# Antibody mutations at the interface with a Ruegeria MliC family protein

The target is an MliC family protein from Ruegeria: MTLVRSIAASLILASLGFAATAQIDILSVTFSCEDNTEIPVSYFNATDGSGAAAMVIDGELIAMRQAESGSGVRYISEGAEGTYTLRSKGWDALISYQASGNTAPEQLLLANCTSR

The starting antibody Fv, with its heavy chain (HC) and light chain (LC) each numbered sequentially, is: VH: DVQLQESGPSLVKPSQTLSLTCSVTGDKENQKEWSWIRKFPGNRLEYMGYVNLFGGRGYNPSLKSRISITRDTSKNQYYLDLNSVTTEDTATYYCANDGDEYWGQGTLVTVSA VL: DIVLTQSPATLSVTPGNSVSLSCRASQSVIYALHWYQQKSHESPRLLIKATSERASGIPSRFSGSGSGTDFTLSINSVETEDFGMYFCQQDDEDPVTFGGGTKLEIK

Computed backbone of the complex, before any changes:
Amino acid sequence: MTLVRSIAASLILASLGFAATAQIDILSVTFSCEDNTEIPVSYFNATDGSGAAAMVIDGELIAMRQAESGSGVRYISEGAEGTYTLRSKGWDALISYQASGNTAPEQLLLANCTSR
Amino acid sequence: DVQLQESGPSLVKPSQTLSLTCSVTGDKENQKEWSWIRKFPGNRLEYMGYVNLFGGRGYNPSLKSRISITRDTSKNQYYLDLNSVTTEDTATYYCANDGDEYWGQGTLVTVSA
Amino acid sequence: DIVLTQSPATLSVTPGNSVSLSCRASQSVIYALHWYQQKSHESPRLLIKATSERASGIPSRFSGSGSGTDFTLSINSVETEDFGMYFCQQDDEDPVTFGGGTKLEIK
Repeated sequence: MTLVRSIAASLILASLGFAATAQIDILSVTFSCEDNTEIPVSYFNATDGSGAAAMVIDGELIAMRQAESGSGVRYISEGAEGTYTLRSKGWDALISYQASGNTAPEQLLLANCTSR
Repeated sequence: DVQLQESGPSLVKPSQTLSLTCSVTGDKENQKEWSWIRKFPGNRLEYMGYVNLFGGRGYNPSLKSRISITRDTSKNQYYLDLNSVTTEDTATYYCANDGDEYWGQGTLVTVSA
Repeated sequence: DIVLTQSPATLSVTPGNSVSLSCRASQSVIYALHWYQQKSHESPRLLIKATSERASGIPSRFSGSGSGTDFTLSINSVETEDFGMYFCQQDDEDPVTFGGGTKLEIK
């Protein structure tokens, strides 16, 4: 019992070291799109490979989660009224929207967005 | 300008691992993605996969159990490992970055007994 | 997988004339349709990204258009340096796929 308590105290300190493993990398850019539209974007990526992003469109903050992508990165918003998709690859990005509903097509909102 | 150069073996035996290095030189901008693409005999191109600056990775599903793409930022290099190769993996291998705007010159790898 | 069918397989043209190259997708591609040029003994070169945006340093005689399943690369007044292979690529859905290519050659 006494030896186990001493070992437990040491293990507790080692376990507290594990609590510092959550790292999030943050990158913020502003994309310049068609018609001089500017879209601020912040990316939040965890060391476990999960990620999120936020962007501002017409003064509205749009929160998104990382989704599977064939190349580059893709972020998809969650919302009852519709879904924004941000796709970025290299310096470029595209923003699309699909309204909720049984036949709503995905529409390209902003093209030729660049962070250069 | 950014320049990419592939290096590695030109001949690999079946069942071995193909390992290639892409070395990146020139003026650095915010490079965001590093990819591998291969061209088979007969001009068929295949996108193999990518790694990005956040450690995100995506692989072609046809390769998912055999492929690994990794990066060493201190050396400005990134790597392709393709396990358990067969003669069907004979191709010219290209590295590319920045949305596939910049490509290396390509390296022919032949898989033969 | 999205299959991209390029036509024609070979296109012969006299320099100074204009051409159009076709890329047809097996299902709709919303915006991530790209065009590459590859000349003999060279690496591929990005020409057009996102259907219609010219990549850096690409002459204005190259243009892209299309939507849905039908996409076109147009070359206005072909120059002798334009001969080679042209590939379309989609990265709208996994896996990223390429077309089989169109060879542009001198008539």

Every structure and every effect on binding described here is predicted by computation, not measured.

## Round 1: HC D98G and LC D92Y

HC D98, in CDR-H3, only grazes target G90 and W91, while LC D92, in CDR-L3, forms a salt bridge and a backbone hydrogen bond with target R87. The double mutant ranks lower than the start. It cannot be placed reliably on the target, so the lost charge pair and a more flexible CDR-H3 are both possible causes.

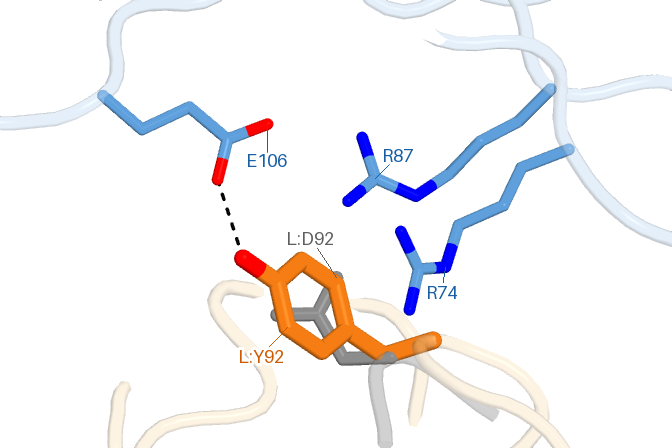
LC D92Y near target R74, R87 and E106, with the old side chain gray, the new one orange and target residues blue. Each close-up shows one of several predicted models, with close polar atoms joined by dashes; the text follows the consensus of the predictions, so the two can differ.

## Round 2: HC E29R and HC D100R

HC E29, in CDR-H1, brushes target W91, and HC D100, in CDR-H3, pairs with target K89. Changing both to arginine is predicted to be deleterious. The binding geometry becomes uncertain, plausibly because a positive charge now faces the lysine.

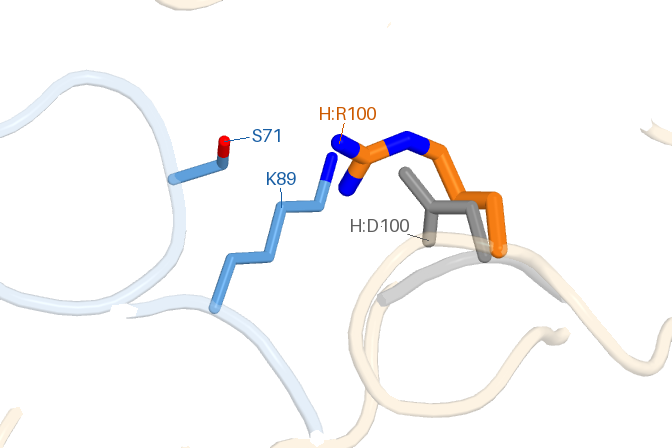
HC D100R, laid onto the earlier design's pose, with target S71 and K89.

## Round 3: HC E29I and LC E53I

Isoleucine replaces both HC E29, at the edge of target W91, and LC E53, which rests against target N112 from CDR-L2. This variant ranks lower. No dependable complex emerges, and these modest original contacts do not explain why.

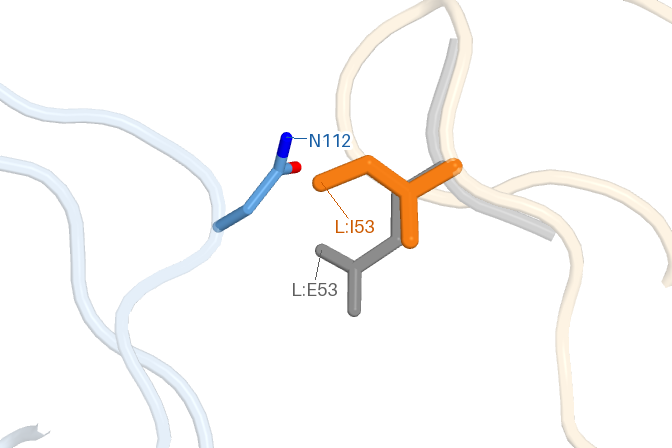
LC E53I, laid onto the earlier design's pose, beside target N112.

## Round 4: HC E29I and HC K32S

Both mutations fall in CDR-H1, where HC E29 skims target W91 and HC K32 lies against target G90. The pair is predicted to be deleterious. With the pose unresolved, I can only suggest that serine is too short to cover G90 as lysine does.

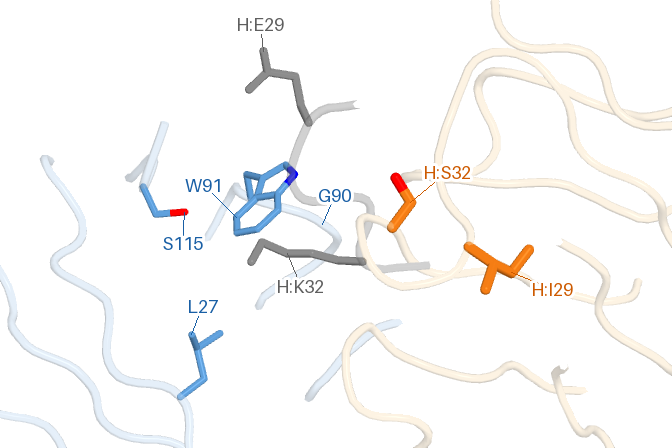
HC K32S and HC E29I with target L27, G90, W91 and S115.

## Round 5: HC F54S and HC D100Y

HC F54, in CDR-H2, sits on target strand residues L27, Y43 and N45, and HC D100 supplies a salt bridge to target K89. The mutant ranks below the running best, still the starting design. Its placement is unreliable, probably reflecting the loss of a hydrophobic contact and a charge pair together.

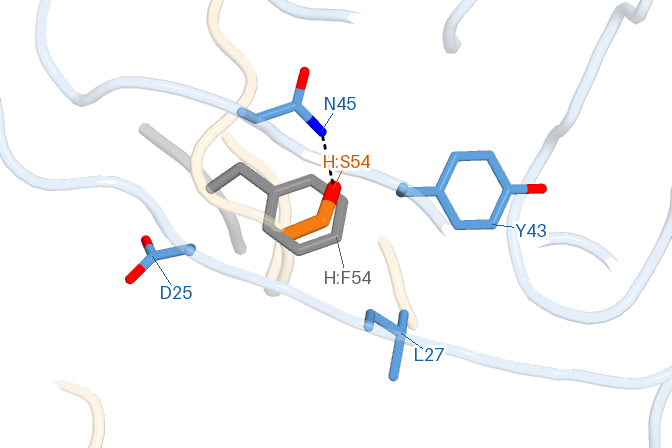
HC F54S with target D25, L27, Y43 and N45.

## Round 6: HC K32R and HC G99L

HC K32 leans on target G90, and HC G99, in CDR-H3, lightly touches target K89 and G90. The predicted effect is deleterious. There is no trustworthy pose to inspect, but two larger side chains may crowd this part of the target.

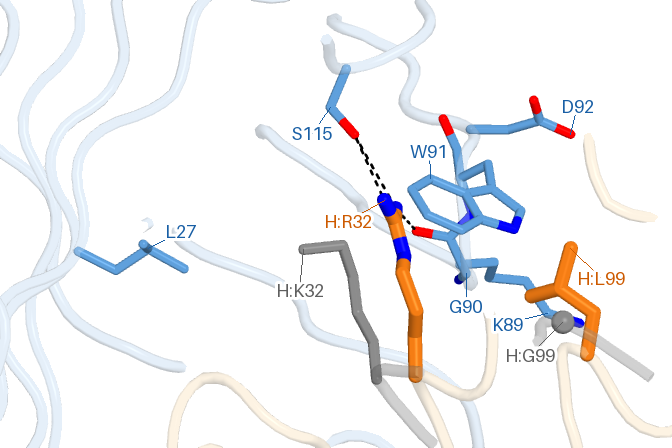
HC K32R and HC G99L with target L27, K89, G90, W91, D92 and S115.

## Round 7: HC E29L and HC F54H

HC E29 makes glancing contact with target W91, while HC F54 covers target L27, Y43 and N45. This combination ranks lower, so the starting design stays. The docking is ambiguous; histidine keeps a ring but may be too polar for this patch.

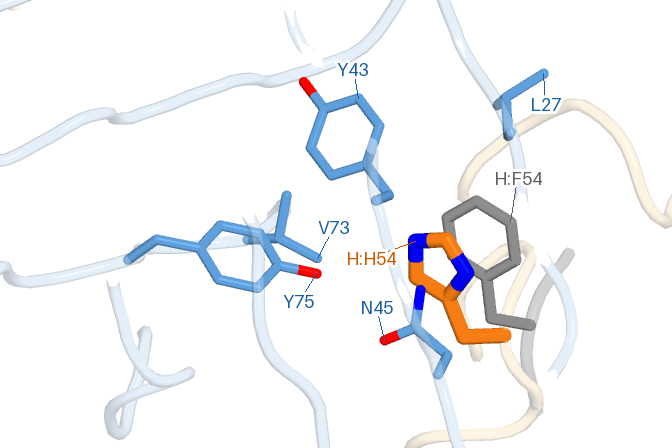
HC F54H, laid onto the earlier design's pose, with target L27, Y43, N45, V73 and Y75.

## Round 8: HC Y50T and LC D92Y

HC Y50, in CDR-H2, lies across the target's G70–G72 loop and hydrogen-bonds to the G72 backbone. LC D92 holds target R87 through its charge and backbone. The variant ranks higher and becomes the running best, carrying both mutations forward.

HC T50 only just reaches target S71. LC Y92 keeps the backbone bond to R87, lies against R87 and target E106, and hydrogen-bonds to E106. A tyrosine can cover the long arms of both charged residues, and threonine may give the loop room. Since D92Y also appears in round 1, its effect evidently depends on the accompanying mutation.

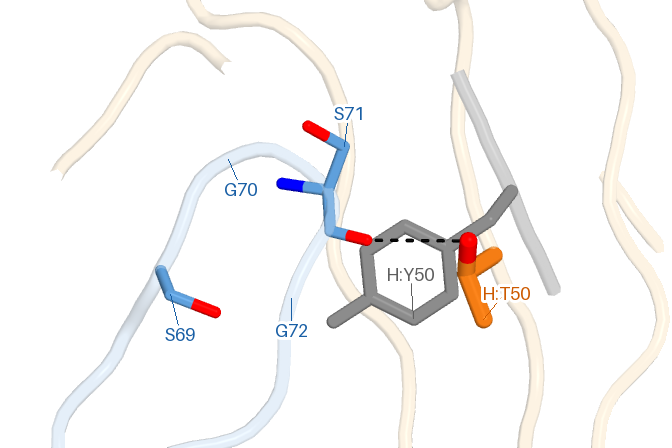
HC Y50T beside target S69, G70, S71 and G72.

## Round 9: HC E33H and LC Y92E

HC E33, in CDR-H1, touches target G90 and hydrogen-bonds to its backbone, while LC Y92 spans target R87 and E106. The mutant ranks far lower. No reliable pose remains, but glutamate would give up the ring contacts and could repel E106, and histidine may fit poorly beside G90.

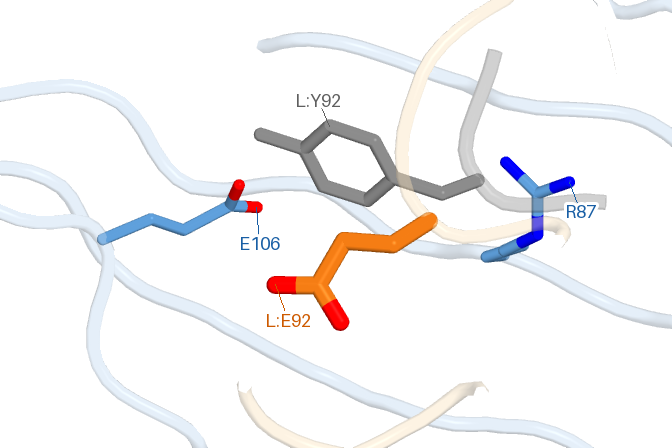
LC Y92E with target R87 and E106.

## Round 10: HC F54M and LC D94F

In the running best, HC F54 contacts target L27. LC D94, in CDR-L3, touches target S69 and G70 and hydrogen-bonds to the G70 and S71 backbone. The pair is predicted to be roughly neutral and is not kept.

HC M54 contacts L27 and target Y43, with a backbone bond to target N45, so a flexible hydrophobic side chain seems acceptable here. LC F94 lies along target E68, S69 and G70, perhaps offsetting the lost hydrogen bonds with surface contact.

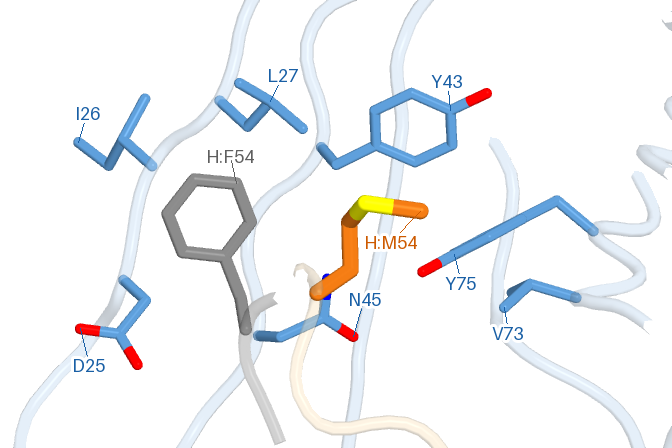
HC F54M with target D25, I26, L27, Y43, N45, V73 and Y75.

## Round 11: HC E33G and HC Y59N

HC E33 is hydrogen-bonded to the target G90 backbone, and HC Y59, in CDR-H2, just skirts target S69 and G70. The variant ranks far higher, and both mutations join the running best.

HC G33 makes no lasting target contact, but HC N59 forms backbone-to-backbone hydrogen bonds with G70 and S71. HC L53 settles onto target G90 and W91, and HC F54 reaches target V29, while HC N30, K32 and D98 lose contacts with W91. The smaller side chains probably let CDR-H2 seat more closely, though neither mutation can be credited alone.

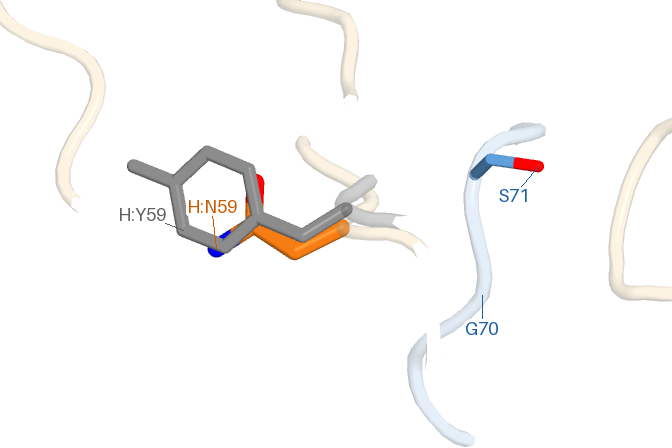
HC Y59N with target G70 and S71.

## Round 12: HC G33H and LC A32M

HC G33 has no steady partner, and LC A32, in CDR-L1, is marginally in touch with target L94. Enlarging both is predicted to be strongly deleterious.

HC H33 meets target K89 and G90, and LC M32 meets target R87 and L94. However, HC L53 leaves G90, HC F54 leaves target F31, and HC R57 loses its backbone bond to target Q66. The added bulk seems to cost CDR-H2 its fit.

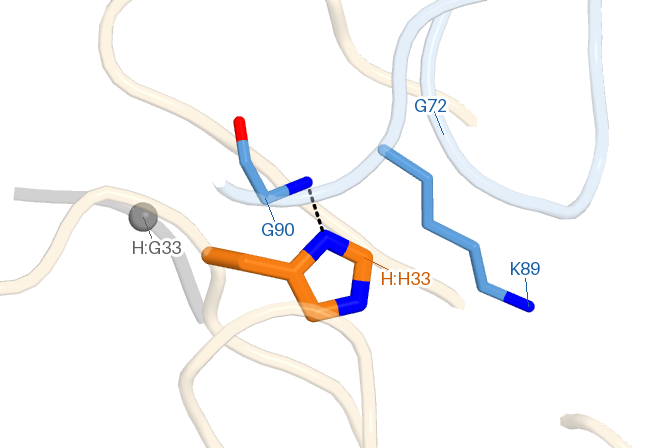
HC G33H with target G72, K89 and G90.

## Round 13: HC G33H and LC V96A

Histidine again replaces the contact-free HC G33, now alongside a shortening of LC V96, which touches target S71 from CDR-L3 and bonds to it through its backbone. The result ranks far below the running best.

LC A96 still touches S71 but loses that bond. HC H33 hydrogen-bonds to the S71 backbone and presses on target K89 and G90, while HC L53 loses target G90 and W91. The recurring loss at L53 suggests that histidine props the interface open.

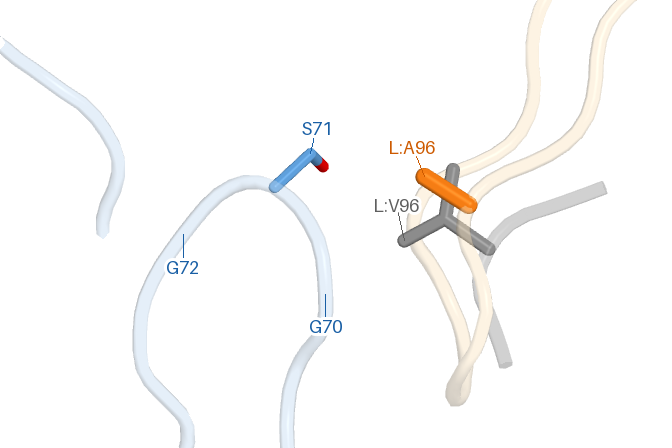
LC V96A with target G70, S71 and G72.

## Round 14: HC T50Y and LC Y92E

HC T50 now rests on target G72, and LC Y92 bridges target R87 and E106. This pair is predicted to be strongly deleterious.

The antibody shifts. HC Y50 contacts target G70 and S71, and LC E92 forms salt bridges with target R74 and R87, but HC N59 loses its backbone bonds to G70 and S71. The new charge pairs apparently cannot make up for the altered seating, which either mutation could cause.

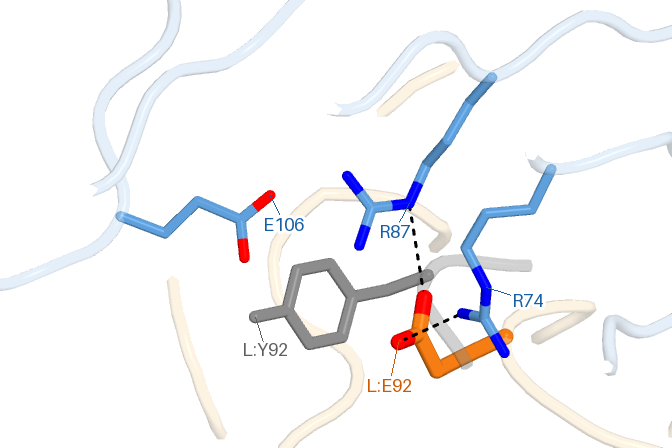
LC Y92E with target R74, R87 and E106.

## Round 15: HC F54Y and LC Y92W

HC F54 nestles among target L27, V29, F31, Y43 and S115, with a backbone bond to N45. LC Y92 lies on target R87 and E106, hydrogen-bonding to both. The variant ranks about level with the running best and is not carried forward.

HC Y54 keeps those contacts and adds hydrogen bonds to S115 and the target G90 and W91 backbone. LC W92 reaches target L94 but loses the hydrogen bond to E106. Both sites seem to tolerate another aromatic, although a gain at one could mask a loss at the other.

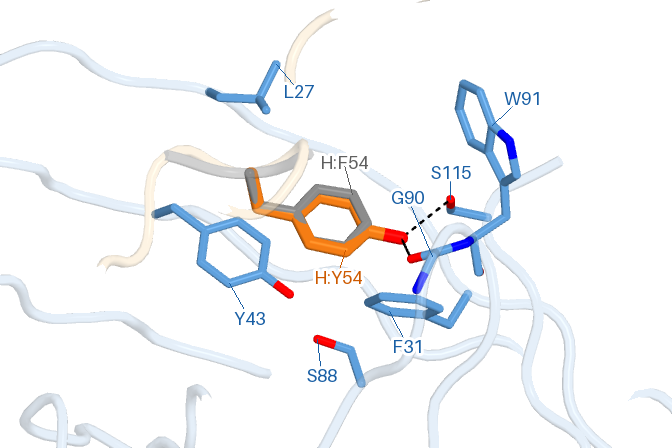
HC F54Y with target L27, F31, Y43, S88, G90, W91 and S115.

## Round 16: HC Q31F and HC G33H

In CDR-H1, HC Q31 lies against target W91, while HC G33 makes no stable contact. The mutant ranks much lower.

The pose moves, leaving HC F31 scarcely touching W91 and HC H33 against target K89. HC D98 gains a salt bridge with target R116, but HC L53 loses G90 and W91, and HC F54 loses V29. Histidine at HC 33 is the common suspect, though it is never tested alone.

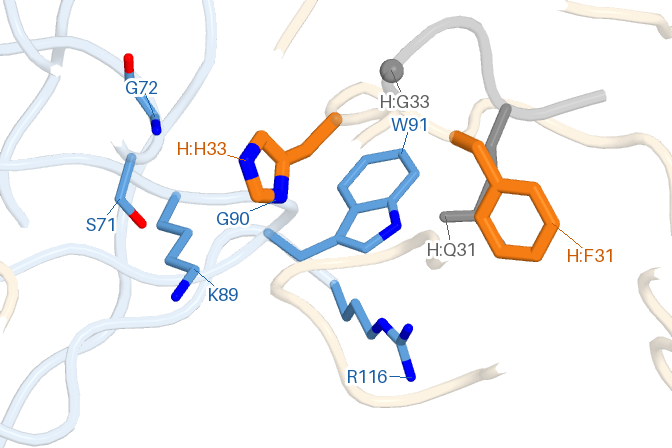
HC Q31F and HC G33H with target S71, G72, K89, G90, W91 and R116.

## The resulting design

The best design overall comes from round 11 and carries HC E33G, Y50T and Y59N with LC D92Y. It ranks far higher than the start, with a confidently predicted interface.

Its sequence is: VH: DVQLQESGPSLVKPSQTLSLTCSVTGDKENQKGWSWIRKFPGNRLEYMGTVNLFGGRGNNPSLKSRISITRDTSKNQYYLDLNSVTTEDTATYYCANDGDEYWGQGTLVTVSA VL: DIVLTQSPATLSVTPGNSVSLSCRASQSVIYALHWYQQKSHESPRLLIKATSERASGIPSRFSGSGSGTDFTLSINSVETEDFGMYFCQQDYEDPVTFGGGTKLEIK

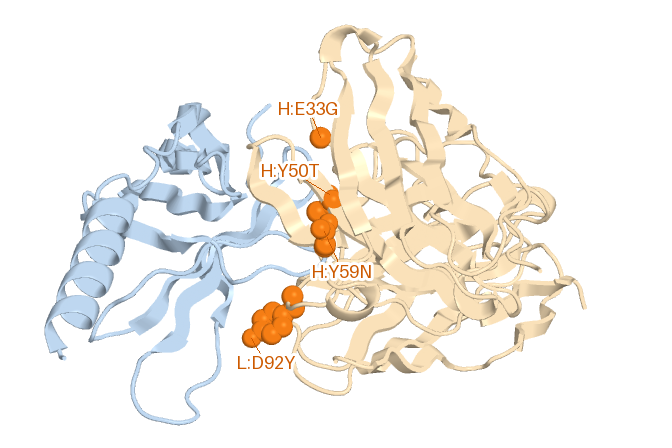
The whole final complex, with the target pale blue, the binder pale orange and side chains that differ from the start as orange spheres.

## What this target wants from a binder

The predictions favor a closely seated CDR-H2. HC L53 covers target G90 and W91, and HC 54 needs a sizeable, largely hydrophobic side chain for the patch around target L27, V29, F31 and Y43. Phenylalanine serves, and methionine and tyrosine appear tolerated. Glycine at HC 33, threonine at HC 50 and asparagine at HC 59 accompany the best fit, in which the target's G70–G72 loop is held largely through backbone hydrogen bonds involving HC N59, LC D94 and LC V96.

They also favor an aromatic residue at LC 92, across target R87 and E106, and an acid at HC 100 facing target K89. Salt bridges from HC E29 to target R116, LC D94 to target R74 and LC K49 to target D92 complete the modelled interface.

The changes to avoid, all inferred from paired mutations, are histidine at HC 33, glutamate at LC 92, serine or histidine at HC 54, and loss of the acids at HC 29 and HC 100. New contacts do not appear to pay when they come at the expense of the CDR-H2 fit.